Designing a minibinder against the ribosomal N-acetyltransferase YdaF

This site on YdaF poses a problem of mixed chemistry. Acidic and basic side chains, polar amides and exposed backbone lie among small hydrophobic patches, so a binder has to cover the greasy parts while giving the polar groups partners to replace the water they lose.

The target sequence is: MKKVSQHIYVRTLTENDAESLLTLELENRSYFQEFTPLVKDDFFTLPRQIERIQRSRQRIAQDESYMHGIFLNETGALIGTISLSSVERGPIEGAWLGYVLDQRQGGNGYMTEAIRLIIDFAFFELNLHRIEAGVKPSNKGSIRVLEKTGFENEGLNRKKVKINGVWEDHYLFAIIHPDES

The starting binder, 69 residues with two helices, is: DDNEDYSGMSPEDAEIYKIARKLRRAALKQQRYLHDNAGDLGPEEYQRQMQLLKSLTRAANKLMLKLED

Folding the sequences together gives this model.
Amino acid sequence: MKKVSQHIYVRTLTENDAESLLTLELENRSYFQEFTPLVKDDFFTLPRQIERIQRSRQRIAQDESYMHGIFLNETGALIGTISLSSVERGPIEGAWLGYVLDQRQGGNGYMTEAIRLIIDFAFFELNLHRIEAGVKPSNKGSIRVLEKTGFENEGLNRKKVKINGVWEDHYLFAIIHPDES
Amino acid sequence: DDNEDYSGMSPEDAEIYKIARKLRRAALKQQRYLHDNAGDLGPEEYQRQMQLLKSLTRAANKLMLKLED
């Protein structure tokens, strides 16, 4: 079911989105690599993006993770992805937020809209309690977006993620279900 | 919520959405039950009640995925 904001909507992906997803990844390969772990070269092929979508739908069905595409209302173009991953139930009721946006679409507030839609989904449809995000300190755009959407910085995780051969520190950001304060 | 606006959906999609929302409301009730009663449940009963929560959630998710097709 798609969730609509002023300029963008989010929905889960189907195999019909695989070419658009590949294009997003190819056109942003260097940009995304600045802030994410290395992927193998075959990631940038159509069969691997189809397989990625198939696995993501299986993980949604199993309540393990939830991947959505971010689309422009005006054109229907896929401009990014946003995911809740590592879903845990019971005494935790939490997940990790991850996202990427086409470099050419930055500065328009689209990721702020997408995060708000996904946090609403996480708290009021999935009934999760706490959502976390890790952010490389040099990723100022992502830090700003997390602050705008109500995440709080809870500290620094030293050398948490290997990016381009280097173990990088990451800020831990979190947001708590409003009914649990 | 049975009073949600289903306008813009086919009758079939609206019915699927209604069932999925009922399953998610049931999952919320089950989650609250587990939260309120965890200290009073033995390990086997806690596991059974956790499996019910997971089953309700997974059933709702499978129906929601049909709406994306």

All structures and binding effects here come from computation, not experiment. Each variant is made from the working design, the best one so far, and compared with it. Residues belong to the binder unless marked as the target's.

R58K+N61H changes two residues in the second helix. R58 hydrogen-bonds to the backbone of target Q62, while N61 bonds to target Y66 and the target I60 backbone. The result is a large predicted loss. The binder cannot be placed reliably, perhaps because a histidine ring cannot reproduce the bonds of the smaller amide.

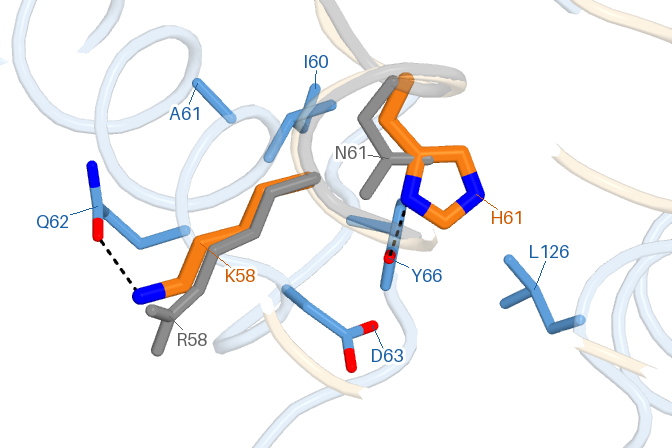
R58K+N61H near target I60, Q62 and Y66, with old side chains gray, new ones orange and target residues blue. In every panel, a dashed line is a polar contact in that particular model; the text counts only contacts that most of the models share.

In L28V+R58K, the same arginine is replaced along with a first-helix leucine that rests against target N127. The prediction hardly moves. V28 still reaches target N127, and K58 hydrogen-bonds to target Q62. Lysine seems tolerable here, which casts suspicion on N61H in the previous variant.

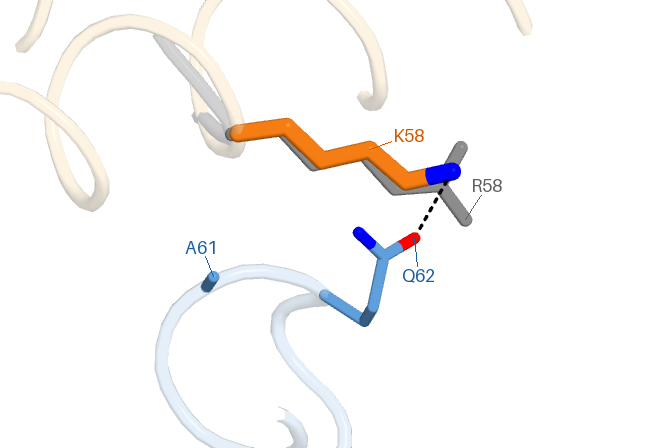
R58K beside target A61 and Q62.

Q31N+M64F shortens a glutamine that touches target E93 and bonds to the target N127 backbone, and replaces a methionine that grazes target M1. It comes out level. N31 still hydrogen-bonds to target N127, and F64 lies against target M1, possibly offsetting contacts lost by binder M9 and M50.

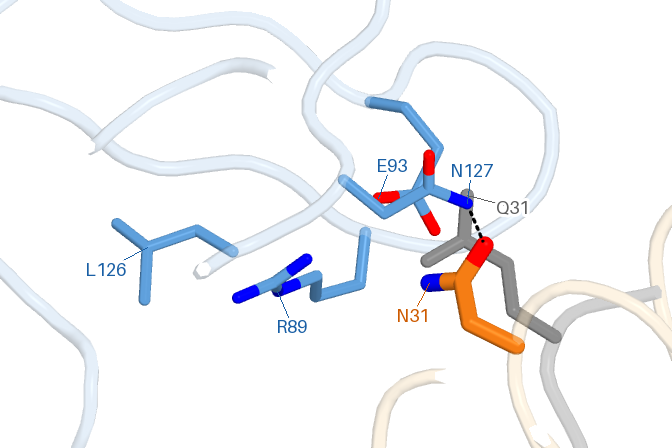
Q31N with target E93 and N127.

L28R+E68W replaces the leucine beside target N127 and a glutamate bonded to the backbone of target M1. There is no clear predicted change. R28 finds the target F124 backbone, while W68 touches target M1 without the hydrogen bond, so the effects may cancel.

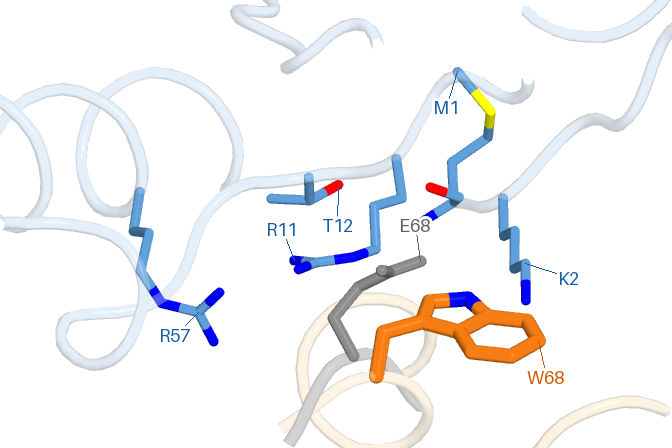
E68W near target M1, T12 and R57.

E4F+E68D alters a loop residue with no steady target contact and shortens the glutamate at target M1. This variant comes out ahead in the prediction and becomes the working design. F4 has no steady partner either, but D68 keeps the backbone bond and adds a hydrogen bond to target T12. That bond may help, although it also appeared with E68 in L28V+R58K without a gain.

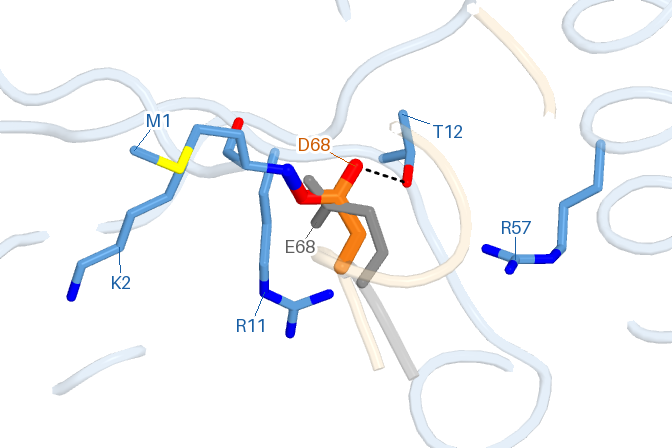
E68D near target M1, T12 and R57.

R32K+T57V changes an arginine without a regular partner and a threonine lying against target D63. It brings a predicted gain, and both mutations are carried forward. V57 touches target R89 as well as D63, and binder N61 settles against target I60. Swapping a hydroxyl for a methyl plausibly improves the fit against the carbon portions of the target's side chains.

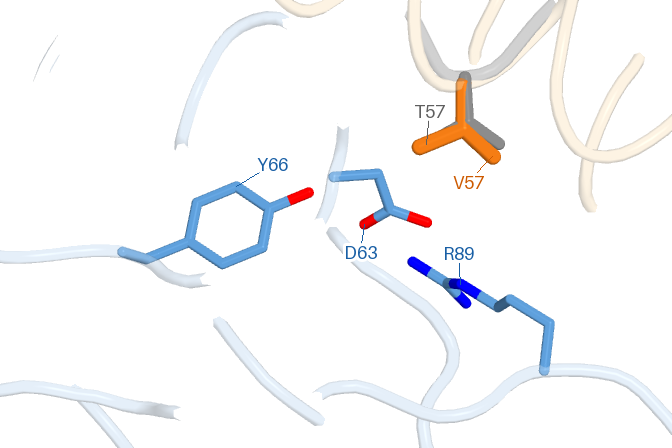
T57V among target D63, Y66 and R89.

L28Y+Q31H puts rings at two positions facing target N127, whose backbone bonds to Q31. The variant falls behind in the prediction. Both new residues touch target N127, but the hydrogen bond is gone, and V57 loses target R89. The stiffer side chains may fit this polar loop less well.

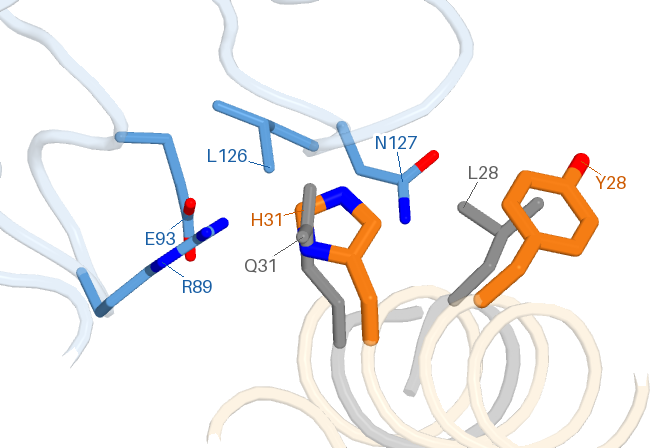
L28Y+Q31H with target R89, E93 and N127.

H35Y+D68E replaces a histidine that has no lasting contact and lengthens the aspartate bonded to target M1 and T12. A predicted loss follows. Y35 only brushes target G90 and E93, while E68 keeps the bond to target M1 but not to T12. That missing bond may contribute, as may L67 losing touch with target M1.

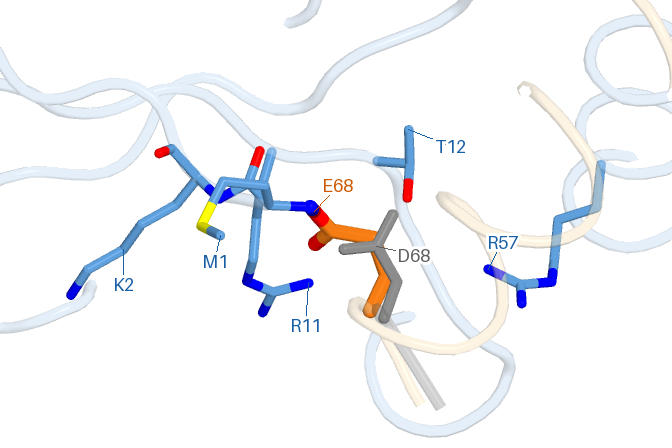
D68E near target M1, T12 and R57.

Q31M+R58K exchanges the residues bonded to the backbones of target N127 and Q62. It comes out far behind in the prediction. K58 still bonds to target Q62, but M31 touches target E93 and N127 with no hydrogen bond. Since R58K was tolerated earlier, methionine is the likelier cause: in this pose, position 31 seems to favor an amide.

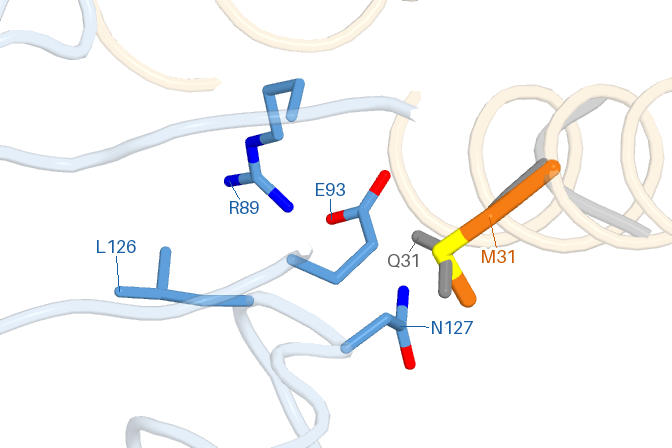
Q31M with target E93 and N127.

K32R+G42N changes two residues that make no steady contact with the target. The prediction is essentially unchanged, and neither new side chain finds a partner. Restoring arginine at little apparent cost hints that T57V drove the earlier gain.

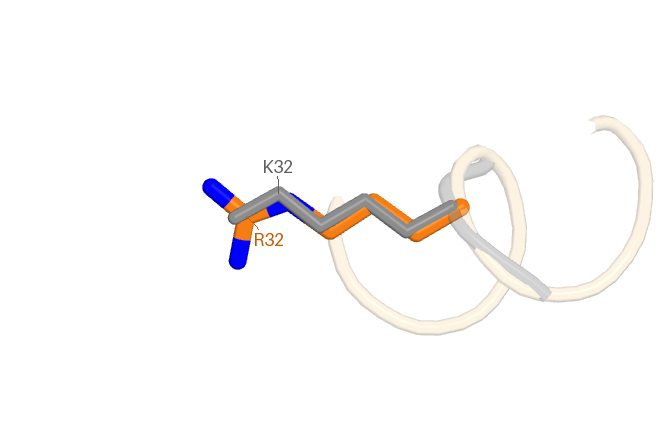
K32R, with no target residue close enough to draw.

Y46T+L67M replaces a tyrosine that skims target G90 and P91 and a leucine set against target M1. The outcome is a predicted loss. Neither replacement holds a target contact, so the cost may come from giving up these small patches of packing.

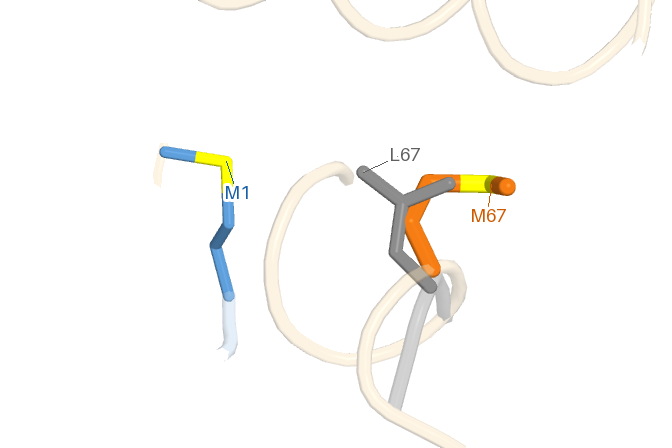
L67M beside target M1.

Y17R+M64K puts positive charges in place of two residues that both lean on target M1. The predicted loss is large, and no dependable pose emerges. Charged groups probably make poor substitutes for the largely nonpolar surroundings of that methionine.

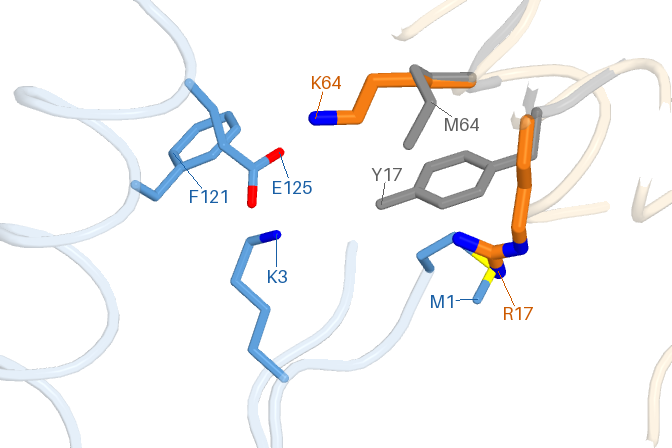
Y17R+M64K laid onto the working design's pose, near target M1, K3, F121 and E125.

R58N+N61V alters the arginine bonded to target Q62 and the asparagine that bridges target I60 and Y66. In the prediction it lands far behind, without a well-defined binding position. Valine's side chain cannot hydrogen-bond, which is a likely explanation, though R58N may share the blame.

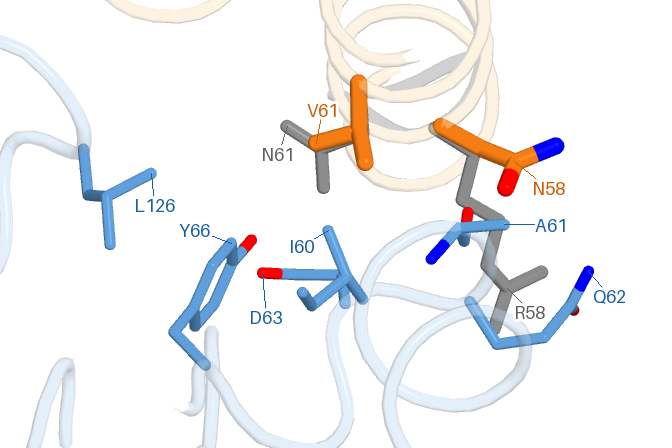
R58N+N61V laid onto the working design's pose, near target I60, Q62 and Y66.

N61V+D68W changes that same asparagine and the aspartate bonded to target M1 and T12. This too gives a large predicted loss and no reliable placement. Tryptophan at 68 was tolerated in an earlier background, so the loss of N61 is the stronger suspect.

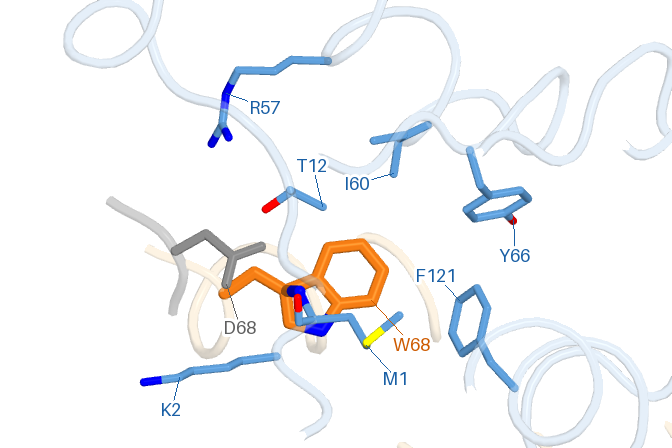
D68W near target M1, T12 and R57.

L53A+D68E trims a leucine that only just reaches target R89 and E93, and lengthens the aspartate at target M1 and T12. It yields a large predicted gain and becomes the working design. The binder shifts, with E68 holding both hydrogen bonds. Q31 lets go of target E93 and N127, while binder D2 and N3 use their backbones to bond to target K3 and V4. D68E fell behind when paired with H35Y, so the smaller residue at 53 may be what permits the shift, but neither mutation is tested alone.

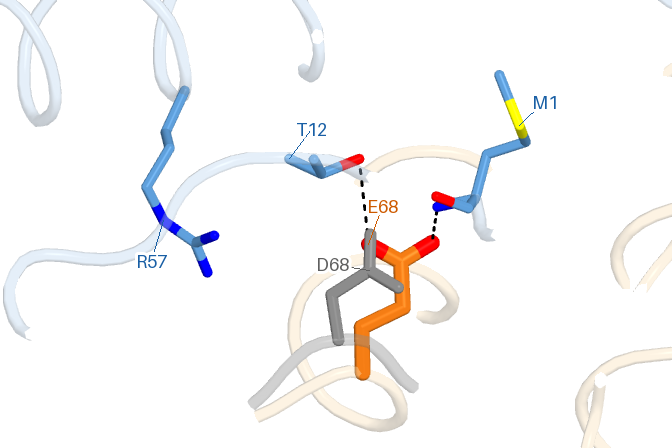
D68E with target M1, T12 and R57.

Y17W+H35L replaces a tyrosine now bonded to the target M1 backbone and a histidine now touching target G90. It comes out behind in the prediction. L35 meets target G90 and P91, but W17 touches target M1 without the bond, and D5 loses its salt bridge to target K2. The tyrosine hydroxyl may help hold this end of the interface together.

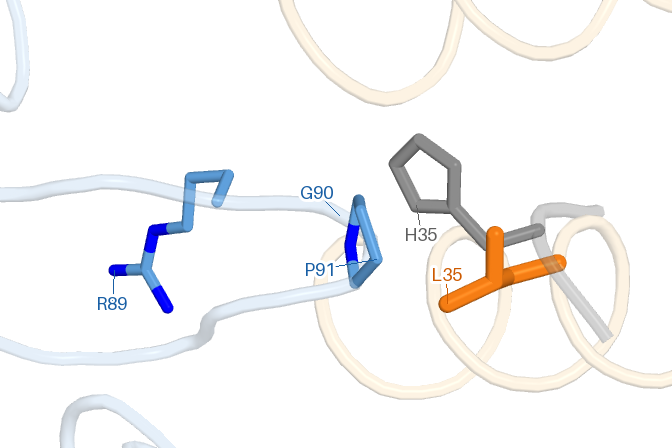
H35L beside target R89, G90 and P91.

H35S+E68I changes the histidine at target G90 and the glutamate bonded to target M1 and T12. The prediction stays about even. S35 keeps its contact, and I68 rests against target T12. That packing, with a new bond from the L65 backbone to target R57, may make up for the lost hydrogen bonds.

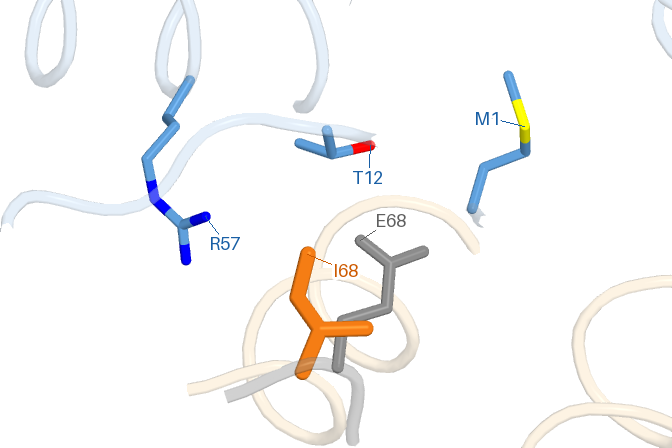
E68I with target M1, T12 and R57.

I19T+R21M replaces an isoleucine with no steady target contact and an arginine salt-bridged to target E125. A large predicted loss results. Neither new residue engages the target, the pose moves, and D2 and N3 lose their bonds to target K3 and V4. The salt bridge may anchor the pose, though threonine could also unsettle the binder's first helix.

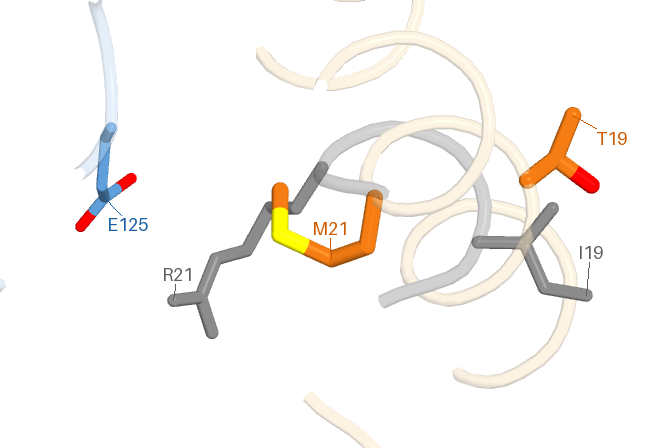
I19T+R21M with target E125.

The best design overall is the L53A+D68E variant, far ahead of the start in the prediction. It carries E4F+R32K+L53A+T57V, with position 68 back at glutamate.

Its sequence is: DDNFDYSGMSPEDAEIYKIARKLRRAALKQQKYLHDNAGDLGPEEYQRQMQLAKSLVRAANKLMLKLED

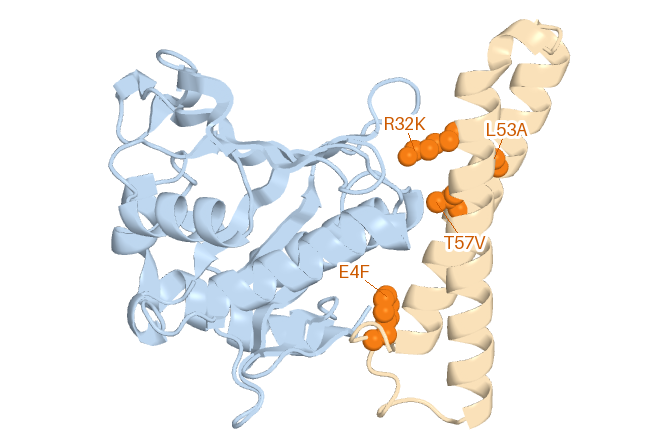
The final complex, with the target pale blue, the binder pale orange and side chains that differ from the start as orange spheres.

The predictions favor a binder that keeps asparagine at 61, bridging target I60 and Y66, with nonpolar V57 and L65 on either side and a small residue at 53. In the final pose, R21, R24 and R25 offer positive charge to target E125, and K32 pairs with target E180. The binder's loop from D2 to D5 runs along target K2 to V4, with F4 against target M1, K3 and E125, while Y17 bonds to the target M1 backbone.

Position 68 is more forgiving: an acid can bond to target M1 and T12, but hydrophobic replacements can break even. The changes to avoid, each seen only alongside another mutation, are replacing N61, removing the charge at 21, putting positive charges around target M1 and, in the earlier pose, losing the amide at 31.